# Editing a minibinder against a cyanobacterial serine/threonine kinase

A serine on a surface loop was the most distinctive residue of this site, a small hydroxyl group among leucines, valines and arginines. It belonged to a serine/threonine kinase protein from Cyanophyceae, possibly represented here by a single domain. The binder was a helical minibinder of 91 residues. All structures and outcomes below were computed, and no binding was measured.

Target sequence: MITLSLMNPAQGTSIRDWSFTEETVIRIGRAPDNEVVLLSSVVSRHHVELRRERAHWEIFSLGANGTFIDGEQVTDQAKLMDGATIRLAASGPIIQVKIDHP

Starting binder: SEEAELFIFFAIQDAKAYDEHKKDKEFQKEILENFKEYLEEEFSSYKSLKEVFSFYNQLVSELKKVGNKGAKVLIKLTKKVLKEYLKKQSQ

Predicted starting complex, target first:
Amino acid sequence: MITLSLMNPAQGTSIRDWSFTEETVIRIGRAPDNEVVLLSSVVSRHHVELRRERAHWEIFSLGANGTFIDGEQVTDQAKLMDGATIRLAASGPIIQVKIDHP
Amino acid sequence: SEEAELFIFFAIQDAKAYDEHKKDKEFQKEILENFKEYLEEEFSSYKSLKEVFSFYNQLVSELKKVGNKGAKVLIKLTKKVLKEYLKKQSQ
Repeated sequence: MITLSLMNPAQGTSIRDWSFTEETVIRIGRAPDNEVVLLSSVVSRHHVELRRERAHWEIFSLGANGTFIDGEQVTDQAKLMDGATIRLAASGPIIQVKIDHP
Repeated sequence: SEEAELFIFFAIQDAKAYDEHKKDKEFQKEILENFKEYLEEEFSSYKSLKEVFSFYNQLVSELKKVGNKGAKVLIKLTKKVLKEYLKKQSQ
């Protein structure tokens, strides 16, 4: 199971959580066809794709304004660790990642 | 509601982005076009006009608290979109 939490930086609390148990591909962006829809103008219509590999998750950065994990920009793809912080665009939304293994 | 809070959160971010990109008129235009589209969809998602007005009042109230130029522009656009929406409901 993977849980994605949209964070409120002013309060340090979650605004909304999305939990996925069976999905192997999770798309994040402004477009309504994403699993996680973020209506921020600095976010691309299809900005991030999370893909489950056998033992771990990978993150693919697709958005024009970039994707940052724990403050470091992802060039193309990276391994996504439990507890990672994803920021879409340098000044955009913050997603906290929780990965639970059955 | 959680959906209304989420919309308003992003509206506030875009209001600030509008001011932060004042030398990028194409991006400012994109912000307004995106906001109009999202607002039309949000109004259409509610089952009653009571819910539409409740959301509208909450959105305008929160944007007034931000108070920057972008927020004022988004408030004006919100009023215009609501007027158009209500006109469609009366037809």

That serine was target Ser41, and in the starting model it formed hydrogen bonds with binder Asp14 and Asn34. On the binder's first helix, Phe9 lay against target Leu6 and Ile15, Phe10 met target Leu6, Leu38, Leu39 and Ser40, and Glu2 and Glu3 paired with target Arg16. On the second helix, Phe27 rested on target Ser41 and Val42, while Glu30 and Tyr38 reached target Arg30.

Each variant carried one binder edit and was compared with the parent sequence, meaning the best design up to that point.

## Tyr38 to Ser

Tyr38 to Ser was expected to improve binding. On the binder's second helix, the tyrosine had hydrogen bonded to target Arg30 and leaned on target Leu39, whereas serine only grazed them.

The surrounding contacts shifted. Binder Phe7 reached target Leu39, the backbone of binder Ile31 bonded to target Ser41, and binder Glu30 exchanged its salt bridge with target Arg30 for a hydrogen bond to target Asn65. Binder Glu2 stopped packing on target Arg16, and binder Phe27 left target Ser41. Removing the ring may have let the helices settle more comfortably around the loop. The edit was carried forward.

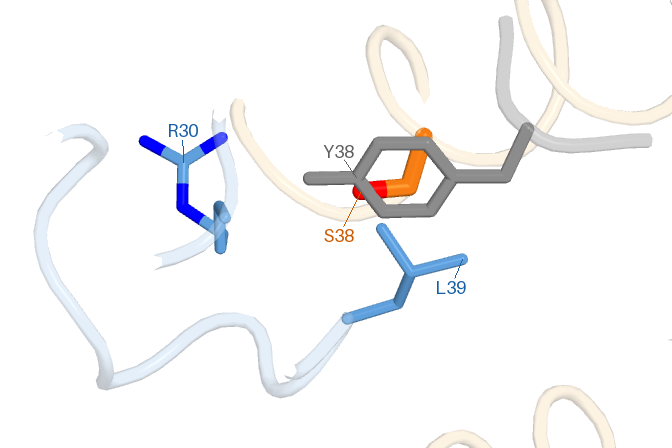
Binder Tyr38 to Ser beside target Arg30 and Leu39, with the old side chain in gray, the new one in orange and target residues in blue. Only one of the repeated predictions is pictured each time, with dashes for its possible hydrogen bonds; the text follows the consensus of the predictions, so the two can differ.

## Phe35 to His

Predicted affinity after Phe35 to His was reduced. Both residues hydrogen bonded to target Ser41 through the backbone of the second helix, so the contacts did not explain the loss. The more polar histidine may have been a poorer fit for the binder's own packing. Phe35 stayed.

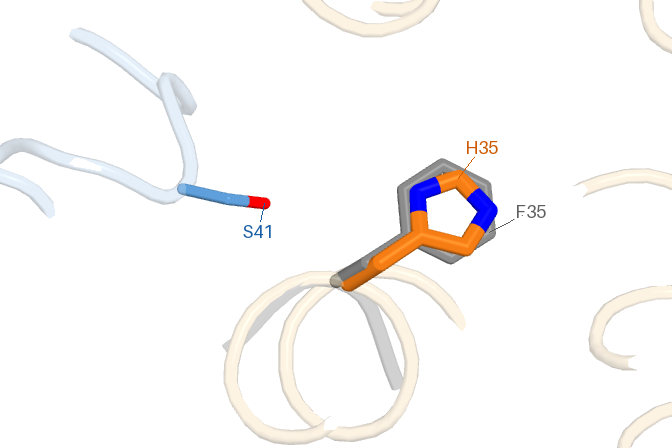
Binder Phe35 to His, shown with target Ser41.

## Glu30 to Tyr

The Glu30 to Tyr variant was predicted to bind far more weakly than the parent sequence. Glutamate on the second helix had hydrogen bonded to target Asn65. Tyrosine lost that bond and merely brushed target Arg30, Ser41, Val43, Ser44 and Asn65. A rigid ring was probably unable to place its polar group where the flexible glutamate had, and the edit was dropped.

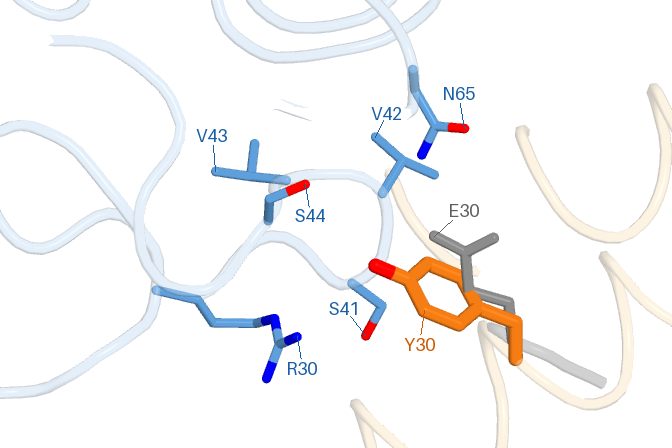
Binder Glu30 to Tyr among target Arg30, Ser41, Val42, Val43, Ser44 and Asn65.

## Lys80 to Glu

For Lys80 to Glu, the computed result was essentially no change from the parent sequence. Neither residue, on the binder's fourth helix, made lasting contact with the target, which probably explained why a charge reversal mattered so little. Lys80 was retained.

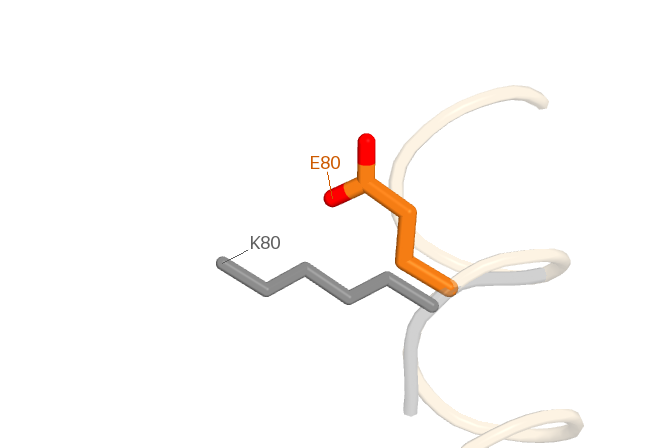
Binder Lys80 to Glu, with no target residue near enough to be drawn.

## Asp14 to Glu

Asp14 to Glu left modelled binding about the same. Like aspartate, the longer glutamate reached from the first helix to hydrogen bond with both the side chain and backbone of target Ser41, and it also touched target Ser40.

Binder Phe27 and Asn34 gained contact with target Ser41, while binder Ile31 lost its hold on that serine and binder Glu30 lost its bond to target Asn65. Either acid could apparently serve the loop, with the surrounding changes roughly cancelling. Asp14 remained.

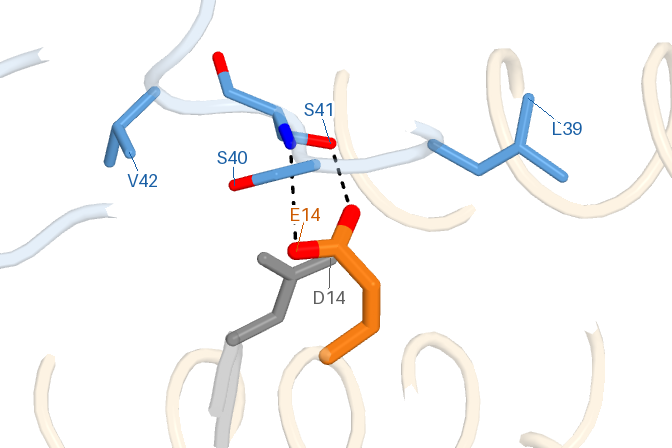
Binder Asp14 to Glu next to target Leu39, Ser40, Ser41 and Val42.

## Leu6 to Thr

Leu6 to Thr was expected to weaken binding greatly. The binder's leucine, on the first helix, had made only glancing contact with target Leu6, Ile15 and Arg16, and threonine still skimmed the first two. Binder Glu2 came to rest on target Arg16, but binder Phe9 lost its packing against target Leu6. The leucine may have supported the neighbouring hydrophobic contacts in a way that a shorter side chain could not. It was kept.

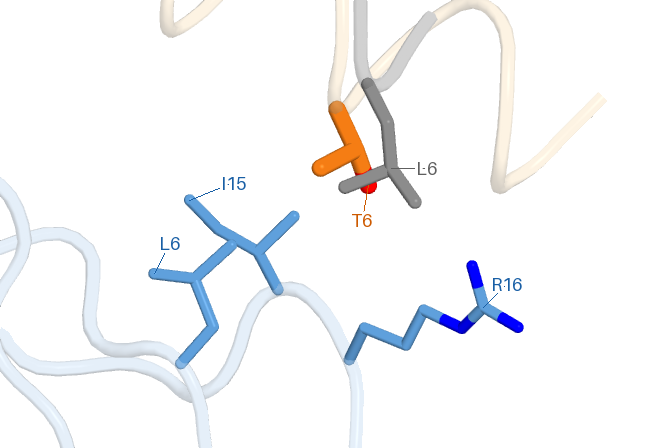
Binder Leu6 to Thr facing target Leu6, Ile15 and Arg16.

## Leu6 to Ala

Computed affinity after Leu6 to Ala was sharply reduced. Alanine packed against target Arg16, as did binder Glu2, and binder Phe27 and Asn34 gained contact with target Ser41. However, binder Phe9 again left target Leu6, and binder Asp14 lost both its packing on target Ser41 and its bond to that residue's backbone.

Alanine is nonpolar and favors helices, so threonine's polarity and poor helix propensity could not account for both results. The likelier shared cause was the loss of leucine's bulk. The parent sequence stood.

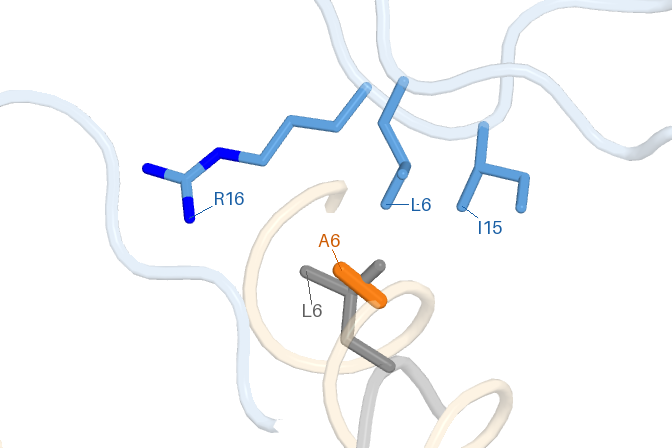
Binder Leu6 to Ala, shown with target Leu6, Ile15 and Arg16.

## Glu42 to Met

The Glu42 to Met variant was predicted to bind more strongly than the parent sequence. Glutamate, farther along the second helix, had hardly reached target Leu39, whereas methionine packed against it. A flexible nonpolar chain plausibly covered that leucine better than a carboxylate, which prefers to stay in water. Binder Glu3 also formed a salt bridge with target Arg16. Met42 joined Ser38 in the parent sequence.

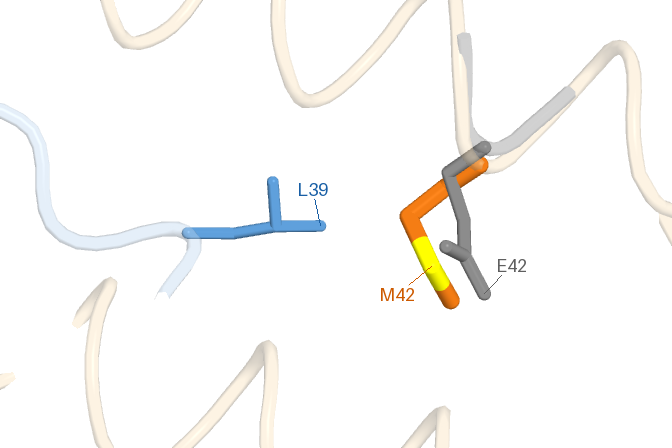
Binder Glu42 to Met beside target Leu39.

## Tyr85 to Phe

For Tyr85 to Phe, the prediction was little change from the parent sequence. The edit removed a hydroxyl from the binder's fourth helix, where neither ring had a persistent partner on the target. It was not adopted.

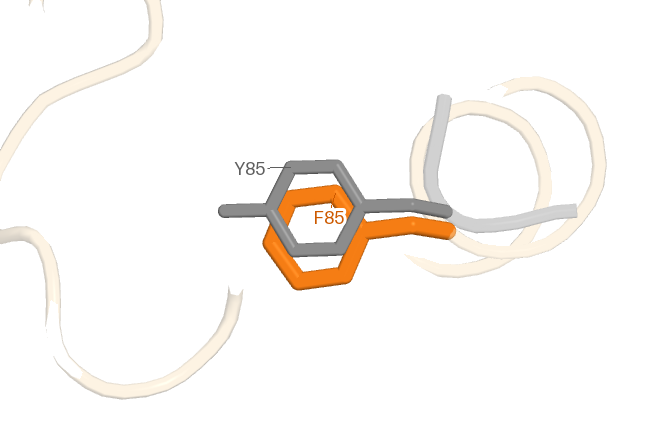
Binder Tyr85 to Phe, with no target residue within drawing range.

## Glu41 to Tyr

Glu41 to Tyr strengthened modelled binding. The glutamate on the second helix had made no stable contact with the target, but tyrosine lay against target Pro32. Aromatic rings often pair well with proline rings, and this pairing probably extended the interface at its edge. Tyr41 was carried forward with Ser38 and Met42.

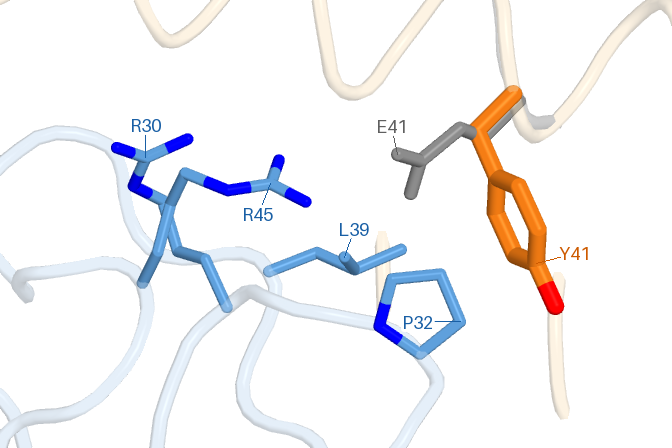
Binder Glu41 to Tyr near target Arg30, Pro32, Leu39 and Arg45.

## Ser38 to Phe

Ser38 to Phe was expected to weaken binding severely. In the parent sequence, the serine now sat against target Leu39. With phenylalanine, the binder could not be placed reliably on the target, so no new contacts could be read. Crowding by the ring was a reasonable guess, in line with the earlier gain on removing tyrosine. Ser38 stayed.

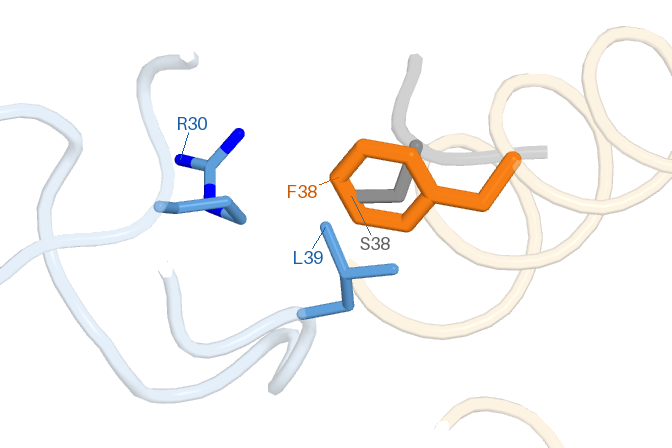
Binder Ser38 to Phe, shown with target Arg30 and Leu39.

## Glu2 to Pro

Predicted affinity after Glu2 to Pro was about unchanged. Glu2 no longer had a steady hold on the target, and proline made none. Proline disrupts the middle of a helix but is often tolerated at its beginning, which may have applied here. The edit was not kept.

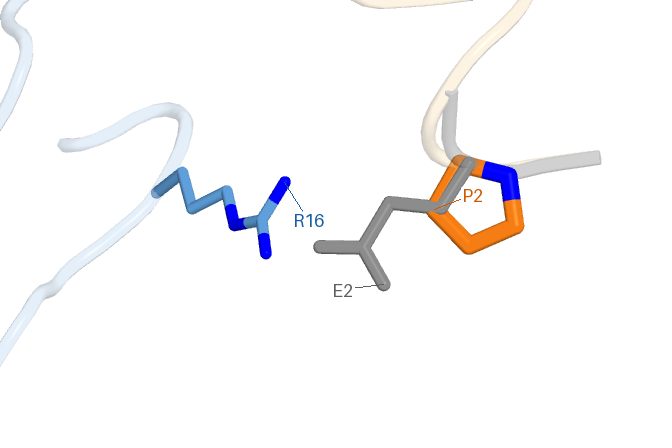
Binder Glu2 to Pro near target Arg16.

## Ser38 to Gln

The Ser38 to Gln variant was predicted to bind more weakly than the parent sequence. Where serine had simply packed on target Leu39, glutamine also touched target Arg30 and hydrogen bonded to target Ser41 and the backbone of target Leu39. The extra contacts did not translate into a gain, perhaps because fitting a longer side chain cost more than they returned. Serine was retained.

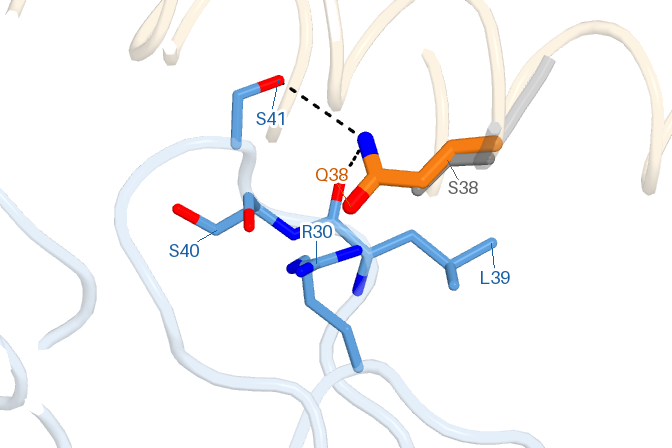
Binder Ser38 to Gln among target Arg30, Leu39, Ser40 and Ser41.

## Ala17 to Phe

For Ala17 to Phe, the computed outcome was on par with the parent sequence. Alanine on the first helix had scarcely touched target Val42 and Ser91, and phenylalanine packed against both. Binder Ile31 meanwhile lost contact with target Val42, so the ring may have traded one hydrophobic contact for another. Ala17 remained.

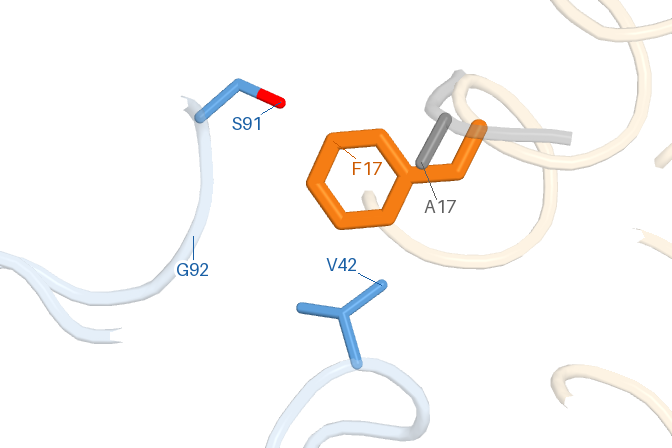
Binder Ala17 to Phe beside target Val42, Ser91 and Gly92.

## Ser38 to Leu

Ser38 to Leu weakened modelled binding. Leucine kept serine's contact with target Leu39 and added target Arg30 and Ser40, but binder Met42 lost its packing on target Leu39. Tyrosine, phenylalanine, glutamine and leucine had each fared worse than serine despite their differing chemistry, which pointed to size as the common problem. The edit was dropped.

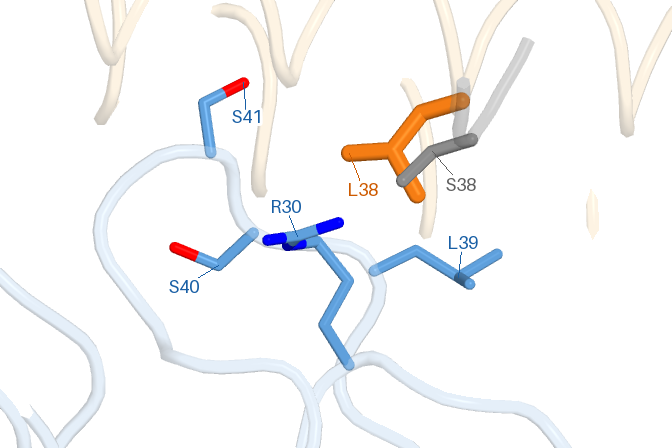
Binder Ser38 to Leu, shown with target Arg30, Leu39, Ser40 and Ser41.

## Glu30 to Gln

Glu30 to Gln was expected to leave binding much as it was. The amide preserved glutamate's hydrogen bond to target Asn65. Set beside the tyrosine result, this suggested that the position needed a flexible hydrogen bonding group of about this length, with the negative charge optional. Glu30 stayed.

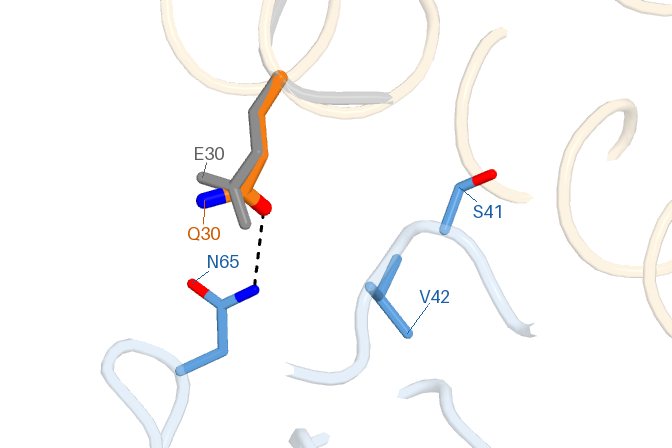
Binder Glu30 to Gln near target Ser41, Val42 and Asn65.

## Phe10 to Ala

Computed affinity after Phe10 to Ala was greatly reduced. From the first helix, the ring had covered target Leu6, Leu38, Leu39, Ser40 and Pro93, whereas alanine reached only the serine. Binder Leu6 gained contact with target Arg16, but that evidently did not make up for uncovering a largely hydrophobic patch. Phe10 was retained.

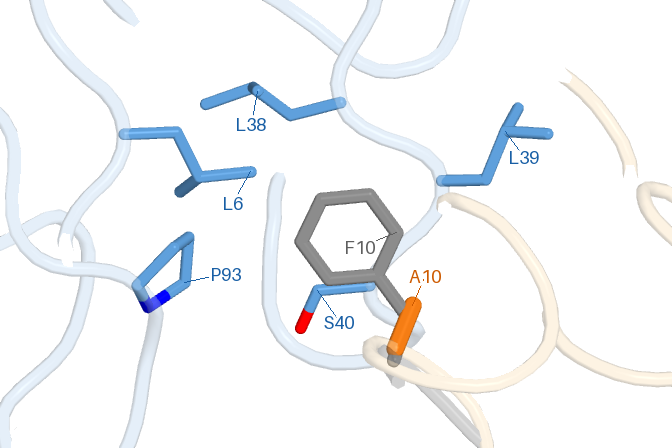
Binder Phe10 to Ala against target Leu6, Leu38, Leu39, Ser40 and Pro93.

## The resulting design

The best design combined Tyr38 to Ser, Glu42 to Met and Glu41 to Tyr, all on the second helix. It was predicted to bind far better than the starting binder, and its interface was modelled with confidence.

Final binder: SEEAELFIFFAIQDAKAYDEHKKDKEFQKEILENFKESLEYMFSSYKSLKEVFSFYNQLVSELKKVGNKGAKVLIKLTKKVLKEYLKKQSQ

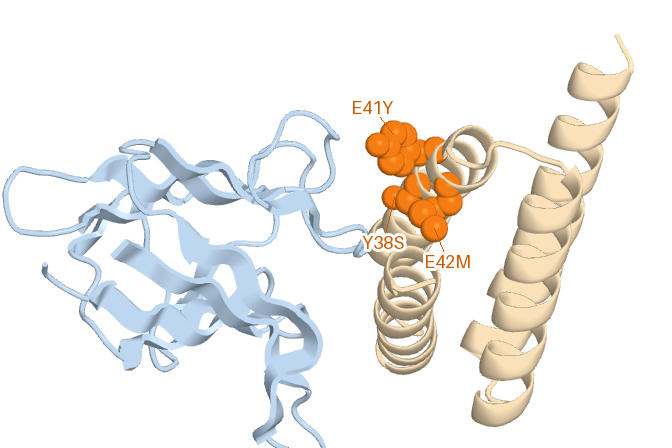
The whole final complex, with the target in pale blue, the binder in pale orange and the side chains that differ from the start as orange spheres.

## What this target wants from a binder

The predictions favored large hydrophobic side chains on the binder's first helix. Phe10 covered the patch around target Leu6, Leu38, Leu39 and Pro93, with Phe9 alongside on target Leu6 and Ile15. Binder Leu6 appeared to support this arrangement despite its light contact. Shrinking binder position 6 or 10 was heavily penalized.

Around target Ser41, the models held an acid at binder position 14, either Asp or Glu, together with hydrogen bonds from binder Asn34 and the backbones of Ile31 and Phe35. They preferred Phe to His at binder position 35, and Glu or Gln to Tyr at position 30, opposite target Asn65. Salt bridges from binder Glu3 to target Arg16 and from binder Glu37 to target Arg30 and Arg45 completed the final model, although no variant tested them directly.

On the second helix, the predictions favored a small residue at position 38, methionine at 42 against target Leu39, and tyrosine at 41 against target Pro32. The edits tried at binder positions 2, 17, 80 and 85 made little predicted difference. The models argued against bulk at binder position 38, even when the larger side chain made more contacts.